Nanobody mutations against a DUF2249 domain-containing protein

The target was a DUF2249 domain-containing protein from Gammaproteobacteria, possibly one domain of it: MEVSLDVSMLEPCEPLDRTLESVEQLKEGDYLLVIHRKEPLLLYPLLAQRGFCYRLRKGGPSVYQVLIWREQDAAAEAAVNKRLAGN

The starting nanobody, numbered sequentially along the chain, was: QVQLVESGGGLVQAGGSLRLSCAASGRTDGIIIMGWFRQAPGKEREFVAVVDVTSGETDYAHSVKGRFTISRDNAKNTVYLQMNSLKPEDTAVYYCAVLRPLGRSSQRLYWGQGTQVTVSS

This is the structural model for those sequences.
């Protein structure tokens, strides 16, 4: 199931903290969709270190969508792949 | 198997400068991000700076913004950290880090051995 978090209007540093809090609460089969104003470069190494996978999708100028799920969660990965394939 | 070798650490007076280097070798194809983290005694390892290998975009910890500059030599798979206006609170072991793909959906963060930076007052 998609859990959504829009951090695009938050102050610097807050988007990272909010995102990390949200991924730690993900249930089996769920993925997080995070909406950022800027590409969140710092997020990616931190996700890898904590056992999360991600995919970046650009939504337009200043719209960056990051889909995040737990590594080895096959149901979540399938849901993300379906979400991205929505053509 | 990415091997990371840091150099350039040392002892410096407050207000001084150091330049750290990190050379990546081995499996260096597909590197996404290169960067620096640091760990002071009794504290957790913290982010310092990263650079996206493809776009060249950078990001910095708030505590170092304006004083530290990350850069990369594309031809050598080498990342640098120029540290200016050093303060005693910058004293730490500095670790090079590289993010690269592992399989289809996963990424892995690889670490160097670290280089000591000591800033005396």
């Amino acid at each position: 199931m998609e859990v959504s978090l829009d951090v695009s209007m938050l102050e610097p540093c807050e988007p990272l903290d909010r995102t990390l809090e949200s991924v730690e609460q993900l249930k089996e089969g769920d993925y997080l969709l995070v909406i950022h104003r800027k590409e969140p470069l710092l997020l990616y190494p931190l996700l890898a270190q904590r056992g999360f996978c991600y995919r970046l999708r650009k939504g337009g100028p200043s719209v960056y969508q990051v889909l995040i799920w737990r590594e080895q969660d096959a149901a979540a990965e399938a849901a993300v792949n379906k979400r991205l394939a929505g053509n | 198997q990415v091997q990371l070798v840091e150099s350039g650490g040392g002892l410096v007076q407050a207000g001084g400068s150091l330049r750290l280097s990190c050379a990546a070798s081995g499996r260096t194809d597909g590197i996404i991000i290169m960067g620096w983290f640091r760990q002071a005694p009794g504290k957790e390892r913290e982010f310092v700076a990263v650079v996206d290998v493809t776009s060249g975009e950078t990001d910095y910890a708030h505590s170092v913004k304006g004083r530290f500059t990350i850069s990369r030599d594309n031809a050598k798979n080498t990342v640098y950290l120029q540290m200016n206006s050093l303060k005693p609170e910058d004293t730490a072991v500095y670790y090079c880090a590289v993010l690269r793909p592992l399989g289809r959906s996963s990424q892995r963060l690889y670490w160097g051995q670290g280089t000591q930076v000591t800033v005396s007052s």

Every structure and every claim about binding here came from computer prediction, not from measurement.

Variant 1. We begin with S105G, in the nanobody's CDR3, which was predicted to bind more tightly than the starting design. The serine had made a hydrogen bond to the target's helical residue E77. Glycine instead formed a backbone-to-backbone hydrogen bond with Y54, on a target strand, while the binder's R104 gained contact and a salt bridge with E77. Losing the side chain probably let the loop settle against that strand. This became the best design so far.

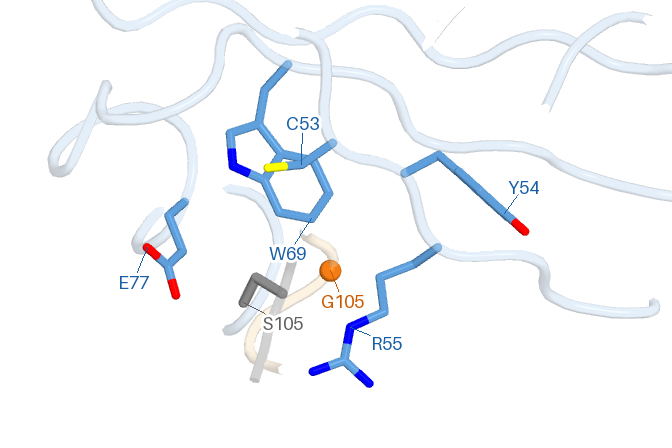
S105G near target C53, Y54, R55, W69 and E77, with the old side chain in gray, the new one in orange and target residues in blue. Here and below, any dashes link polar atoms that lie close in one sampled model; some don't hold up in repeat predictions, and the text doesn't count them.

Variant 2. G105L and R108K, both in CDR3, were expected to reduce affinity sharply relative to variant 1. The model could no longer place the nanobody reliably. R108 had made no lasting contact with the target, whereas G105 had bonded to the backbone of Y54. A bulky leucine there was therefore the likelier cause, although the two mutations were not separated.

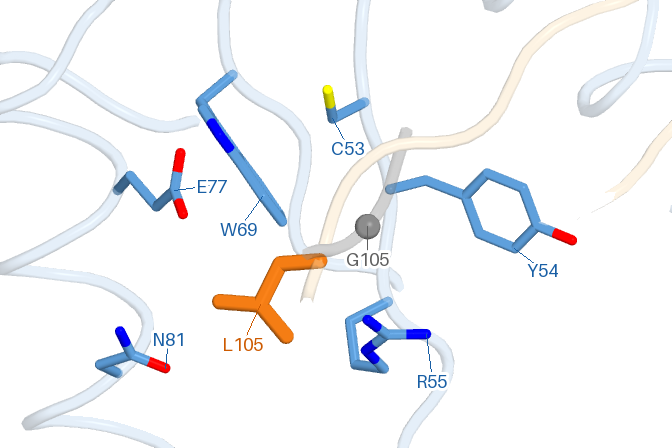
G105L beside target C53, Y54, R55, W69, E77 and N81.

Variant 3. With R104P and S106R in CDR3, predicted affinity fell. The binder's S106 had only grazed target C53 and E71; arginine rested against C53, hydrogen-bonded to the backbone of E71 and formed a salt bridge with E77. But proline gave up R104's own bridge to E77 and merely brushed that residue and R55, and binder L109 lost contact with target Q49. The new contacts apparently did not make up for the losses or for a stiffer loop.

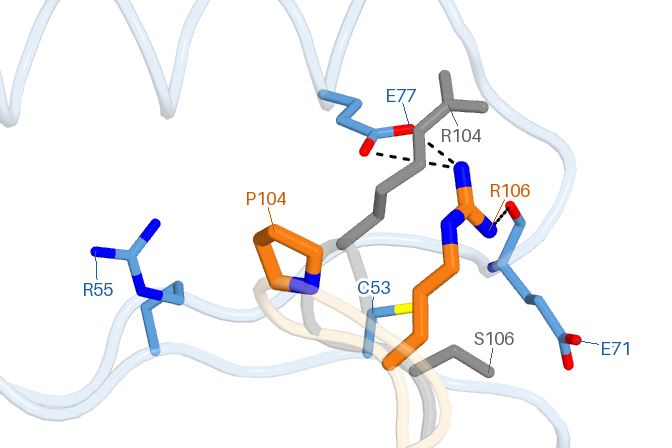
R104P and S106R with target C53, R55, E71 and E77.

Variant 4. The CDR3 pair G105Q and S106V made the nanobody far less likely to bind, by the model. No dependable complex emerged. Serine 106 had had little contact to lose, so suspicion again fell on replacing the glycine next to target Y54. Valine, which branches close to the backbone, could also have constrained the loop.

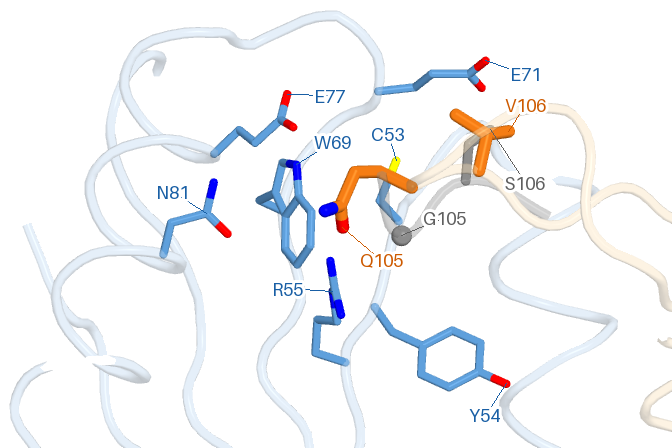
G105Q and S106V, laid onto the earlier design's pose, near target C53, Y54, R55, W69, E71 and E77.

Variant 5. G105D came with L109P, further along CDR3, and the variant was predicted to bind more weakly. Its position on the target was uncertain. Both mutations altered working contacts: the glycine had bonded to Y54, and the leucine had lain against the target's helical residues P45 and Q49. Aspartate added charge and proline restricted the backbone, and either could have been responsible.

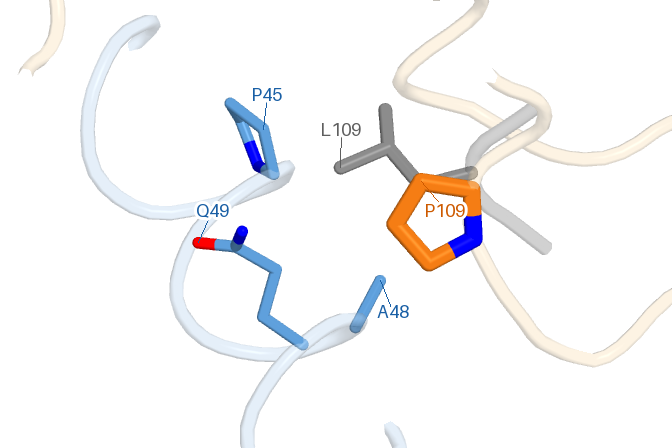
L109P, laid onto the earlier design's pose, beside target P45, A48 and Q49.

Variant 6. Next came P101L and G103P in CDR3, and predicted affinity dropped steeply. The model found no convincing way to dock this variant, yet neither original residue had touched the target consistently, so direct contacts did not explain the result. Removing one proline and putting another in place of a glycine may have reshaped the loop that presented R104 and G105.

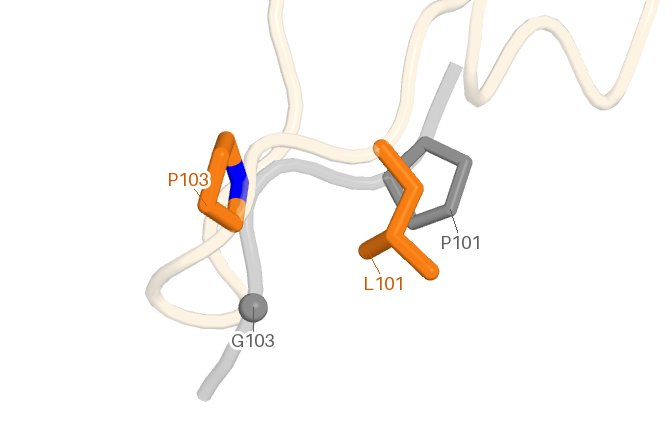
P101L and G103P, with no target residue close enough to be drawn.

Variant 7. Combining D59P in CDR2 with G105Y in CDR3 was expected to reduce affinity greatly. The binding arrangement could not be predicted with confidence. The binder's D59 had only skimmed target L42, but proline could have distorted the backbone there. Tyrosine, meanwhile, put a large ring where glycine had approached the Y54 strand closely.

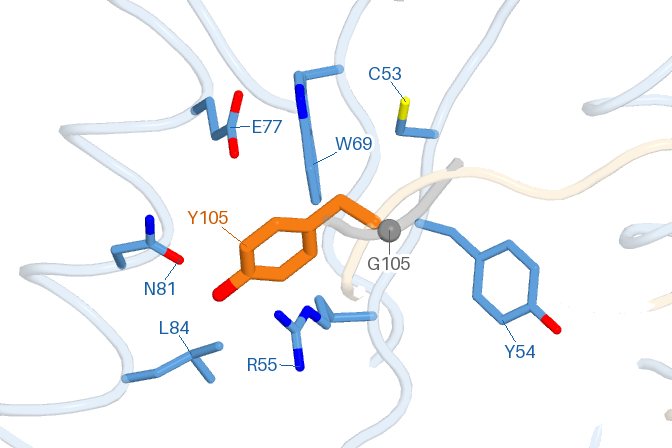
G105Y, laid onto the earlier design's pose, among target C53, Y54, R55, W69, E77, N81 and L84.

Variant 8. R104T and L109R, both in CDR3, gave a nanobody predicted to bind much more weakly, with no trustworthy placement on the target. Threonine could not reproduce the arginine's salt bridge to target E77. At 109, a charged side chain replaced the leucine that had covered P45 and Q49. Both losses were chemically plausible causes, and their shares remained unknown.

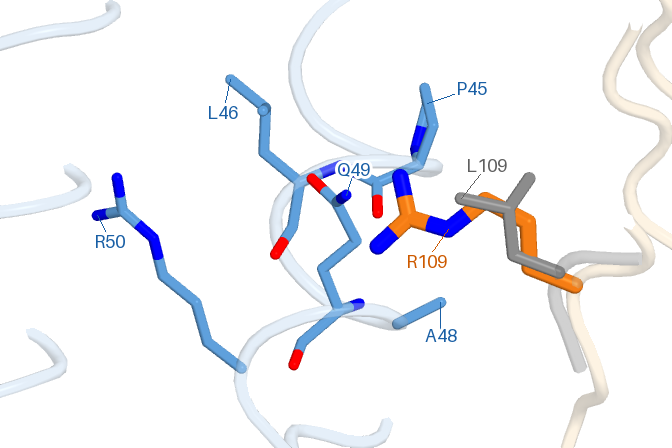
L109R, laid onto the earlier design's pose, near target P45, L46, A48, Q49 and R50.

Variant 9. The single mutation L99W, near the beginning of CDR3, made binding far less likely by the model. Leucine had nestled against Y44 and P45 on the target helix; with tryptophan, no reliable complex was found. Since both side chains are hydrophobic, size and shape were the probable problem. Variant 1 was still the best design so far.

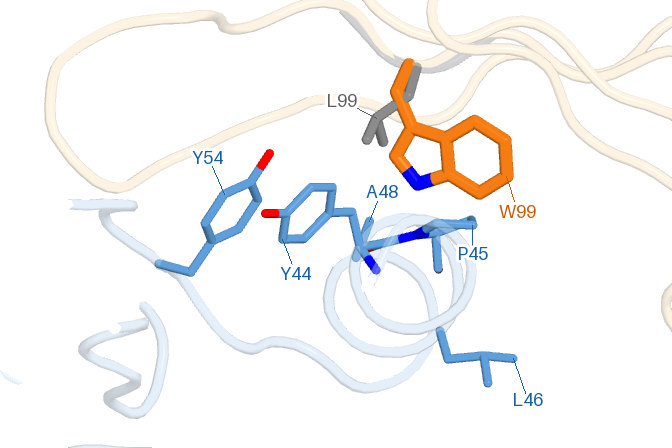
L99W, laid onto the earlier design's pose, beside target Y44, P45, L46, A48 and Y54.

Variant 10. With S106K and Q107Y in CDR3, predicted affinity rose. Where serine had hardly reached the target, lysine lay along C53 and E71 and formed a salt bridge with E71, an acidic loop residue. Tyrosine kept the glutamine's contact with target Y54, perhaps offering it a better, aromatic surface. The binder's L109 lost contact with Q49. Neither mutation could be credited alone, and both were carried forward in the new best design so far.

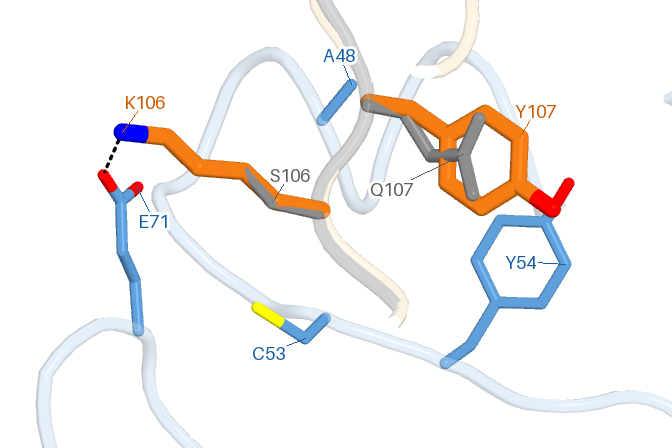
S106K and Q107Y with target A48, C53, Y54 and E71.

Variant 11. V50I and D52S, both in CDR2, were expected to enhance affinity substantially over variant 10. Valine had touched target L41, and the longer isoleucine reached P45 as well. Serine kept the aspartate's contact with L41 but removed a negative charge close to the target's loop residue E39. Elsewhere in the binder, L109 regained Q49 and framework F37 lost P45. Fuller hydrophobic contact and less repulsion may both have helped, and this became the best design so far.

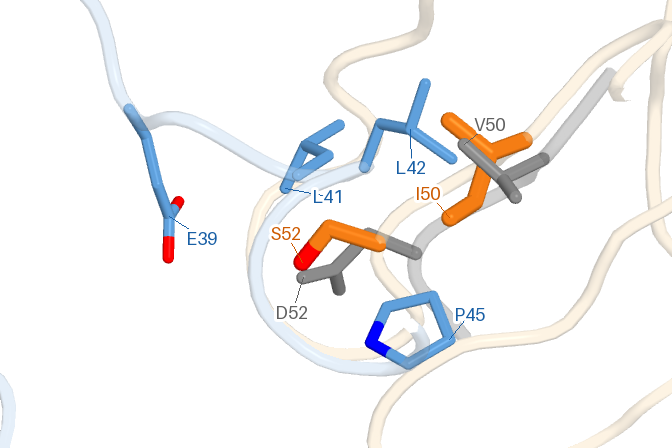
V50I and D52S with target E39, L41, L42 and P45.

Variant 12. S55Y and E57K, also in CDR2, were predicted to weaken binding relative to variant 11. The binder's S55 had lightly touched target E39, and tyrosine found no consistent partner. Lysine at 57 only brushed L41, just as glutamate had. Although E57 had been near E39 in the starting design, reversing its charge produced no salt bridge. These small contact changes did not really explain the decline.

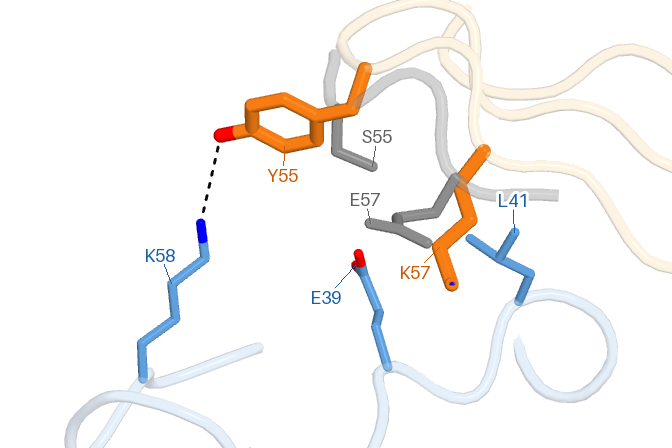
S55Y and E57K near target E39, L41 and K58.

Variant 13. When I50R in CDR2 was paired with R104Y in CDR3, predicted affinity fell a long way. The model could not settle on a bound arrangement. Arginine brought a charge to the hydrophobic spot on target L41 and P45 that isoleucine had covered, while tyrosine removed the charge that had paired with E77. Either mismatch could have undone the interface.

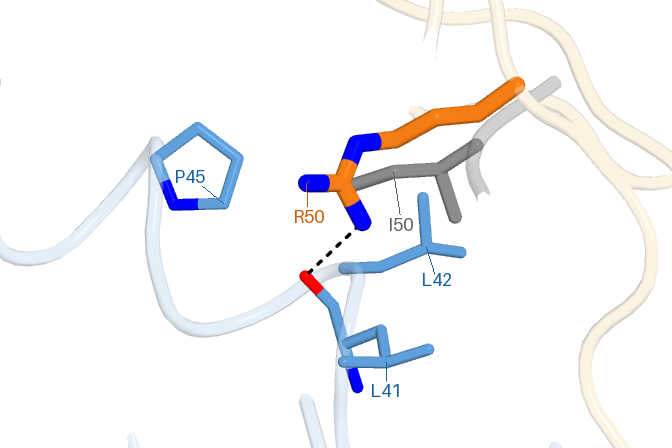
I50R beside target L41, L42 and P45.

Variant 14. G105M, made alone in CDR3, was predicted to bind far more weakly. Methionine did find a hydrophobic partner in the target's strand residue W69, but the backbone hydrogen bond to Y54 disappeared. This isolated the position, and suggested that a side chain there kept the loop from meeting the strand properly, at a cost the added contact could not repay.

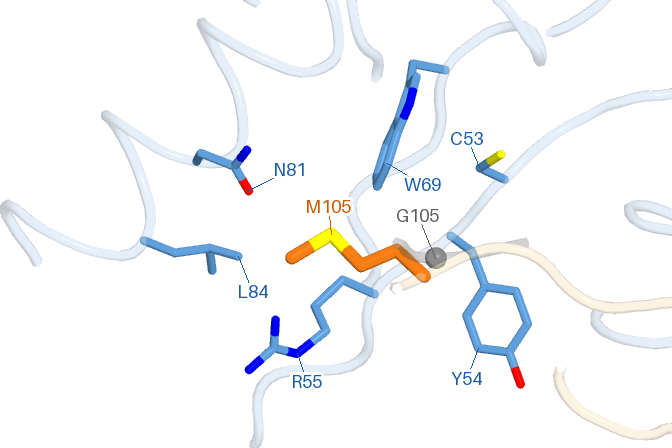
G105M among target C53, Y54, R55, W69, N81 and L84.

Variant 15. S52R in CDR2 and G105A in CDR3 were together expected to reduce affinity markedly. No credible docking remained. Arginine might have seemed a match for target E39, but it was much larger than the serine that had sat against L41. Alanine added only a methyl group beside Y54. Even that may have been unwelcome, though the accompanying mutation left the question open.

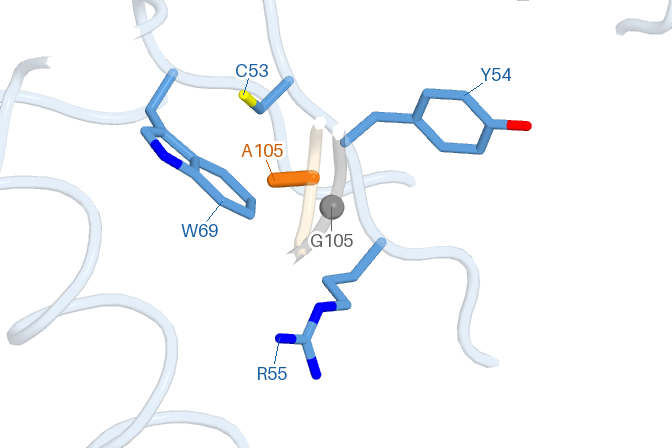
G105A, laid onto the earlier design's pose, near target C53, Y54, R55 and W69.

Variant 16. With S52G in CDR2 and L99K in CDR3, the model judged binding much less likely and gave no firm placement. Glycine removed the small side chain that had touched target L41. Lysine put a charge where leucine had met Y44 and P45. Taken with L99W, this suggested that position 99 suited a nonpolar residue of moderate size, although S52G could have contributed.

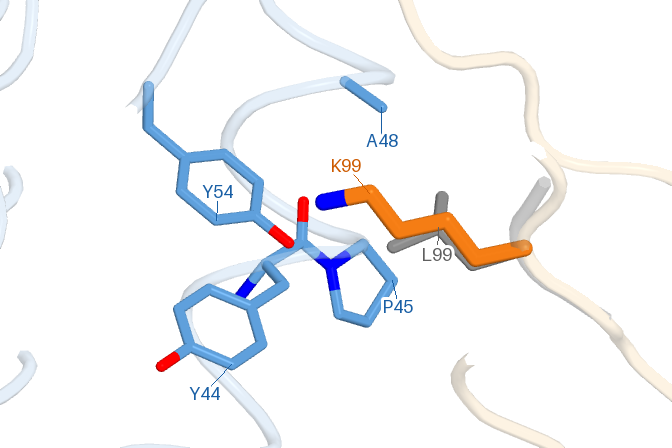
L99K, laid onto the earlier design's pose, beside target Y44, P45, A48 and Y54.

Variant 17. I50V in CDR2 and K106E in CDR3 lowered predicted affinity. Valine kept target L41 but no longer reached P45, and binder L109 lost Q49. Glutamate still lay against C53 and E71, but the salt bridge gave way to two neighboring negative charges. The result fitted the earlier reading of both positions without showing which mattered more.

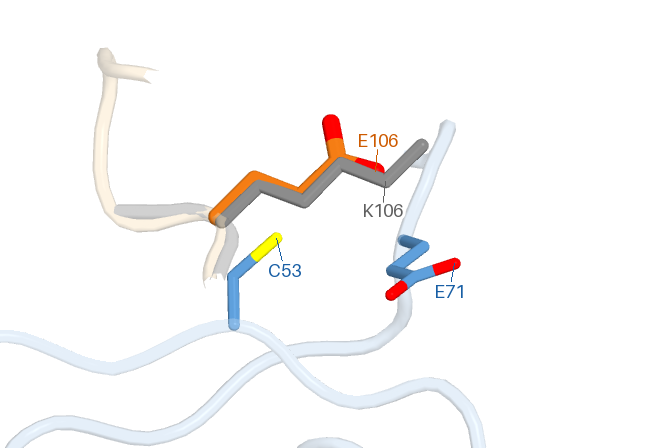
K106E with target C53 and E71.

The best design overall was variant 11, carrying V50I, D52S, S105G, S106K and Q107Y. It had a confidently modelled interface and was predicted to bind far more tightly than the starting nanobody.

Its sequence was: QVQLVESGGGLVQAGGSLRLSCAASGRTDGIIIMGWFRQAPGKEREFVAIVSVTSGETDYAHSVKGRFTISRDNAKNTVYLQMNSLKPEDTAVYYCAVLRPLGRGKYRLYWGQGTQVTVSS

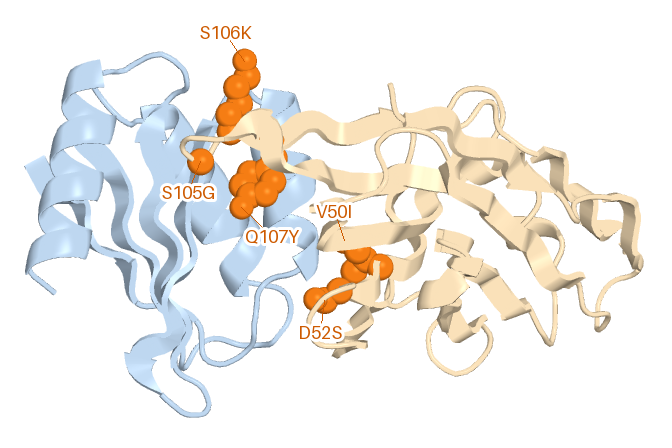
The whole final complex, with the target in pale blue, the binder in pale orange and side chains that differ from the start as orange spheres.

So what did this target want from a binder? On its helix, the predictions favored hydrophobic cover of the right size. The binder's I33 met L41 and Y44, framework F37 and F47 met L42, I50 met L41 and P45, L99 met Y44 and P45, and L109 met P45 and Q49. Small, neutral S52 suited the spot beside L41 and acidic E39.

Around the target's strand, the predictions favored glycine at binder position 105, bonding through its backbone to Y54. They also favored positive side chains on either side, R104 for target E77 and K106 for E71, with Y107 against Y54. Support for most of these choices came from paired mutations or modelled contacts rather than single changes.

The clearest things to avoid, by the model, were a side chain at 105 and a bulky ring at 99. Less certainly, the predictions argued against charges at 50, 99 or 109, acids at 52 or 106, loss of the arginine at 104, and proline changes that could reshape CDR3.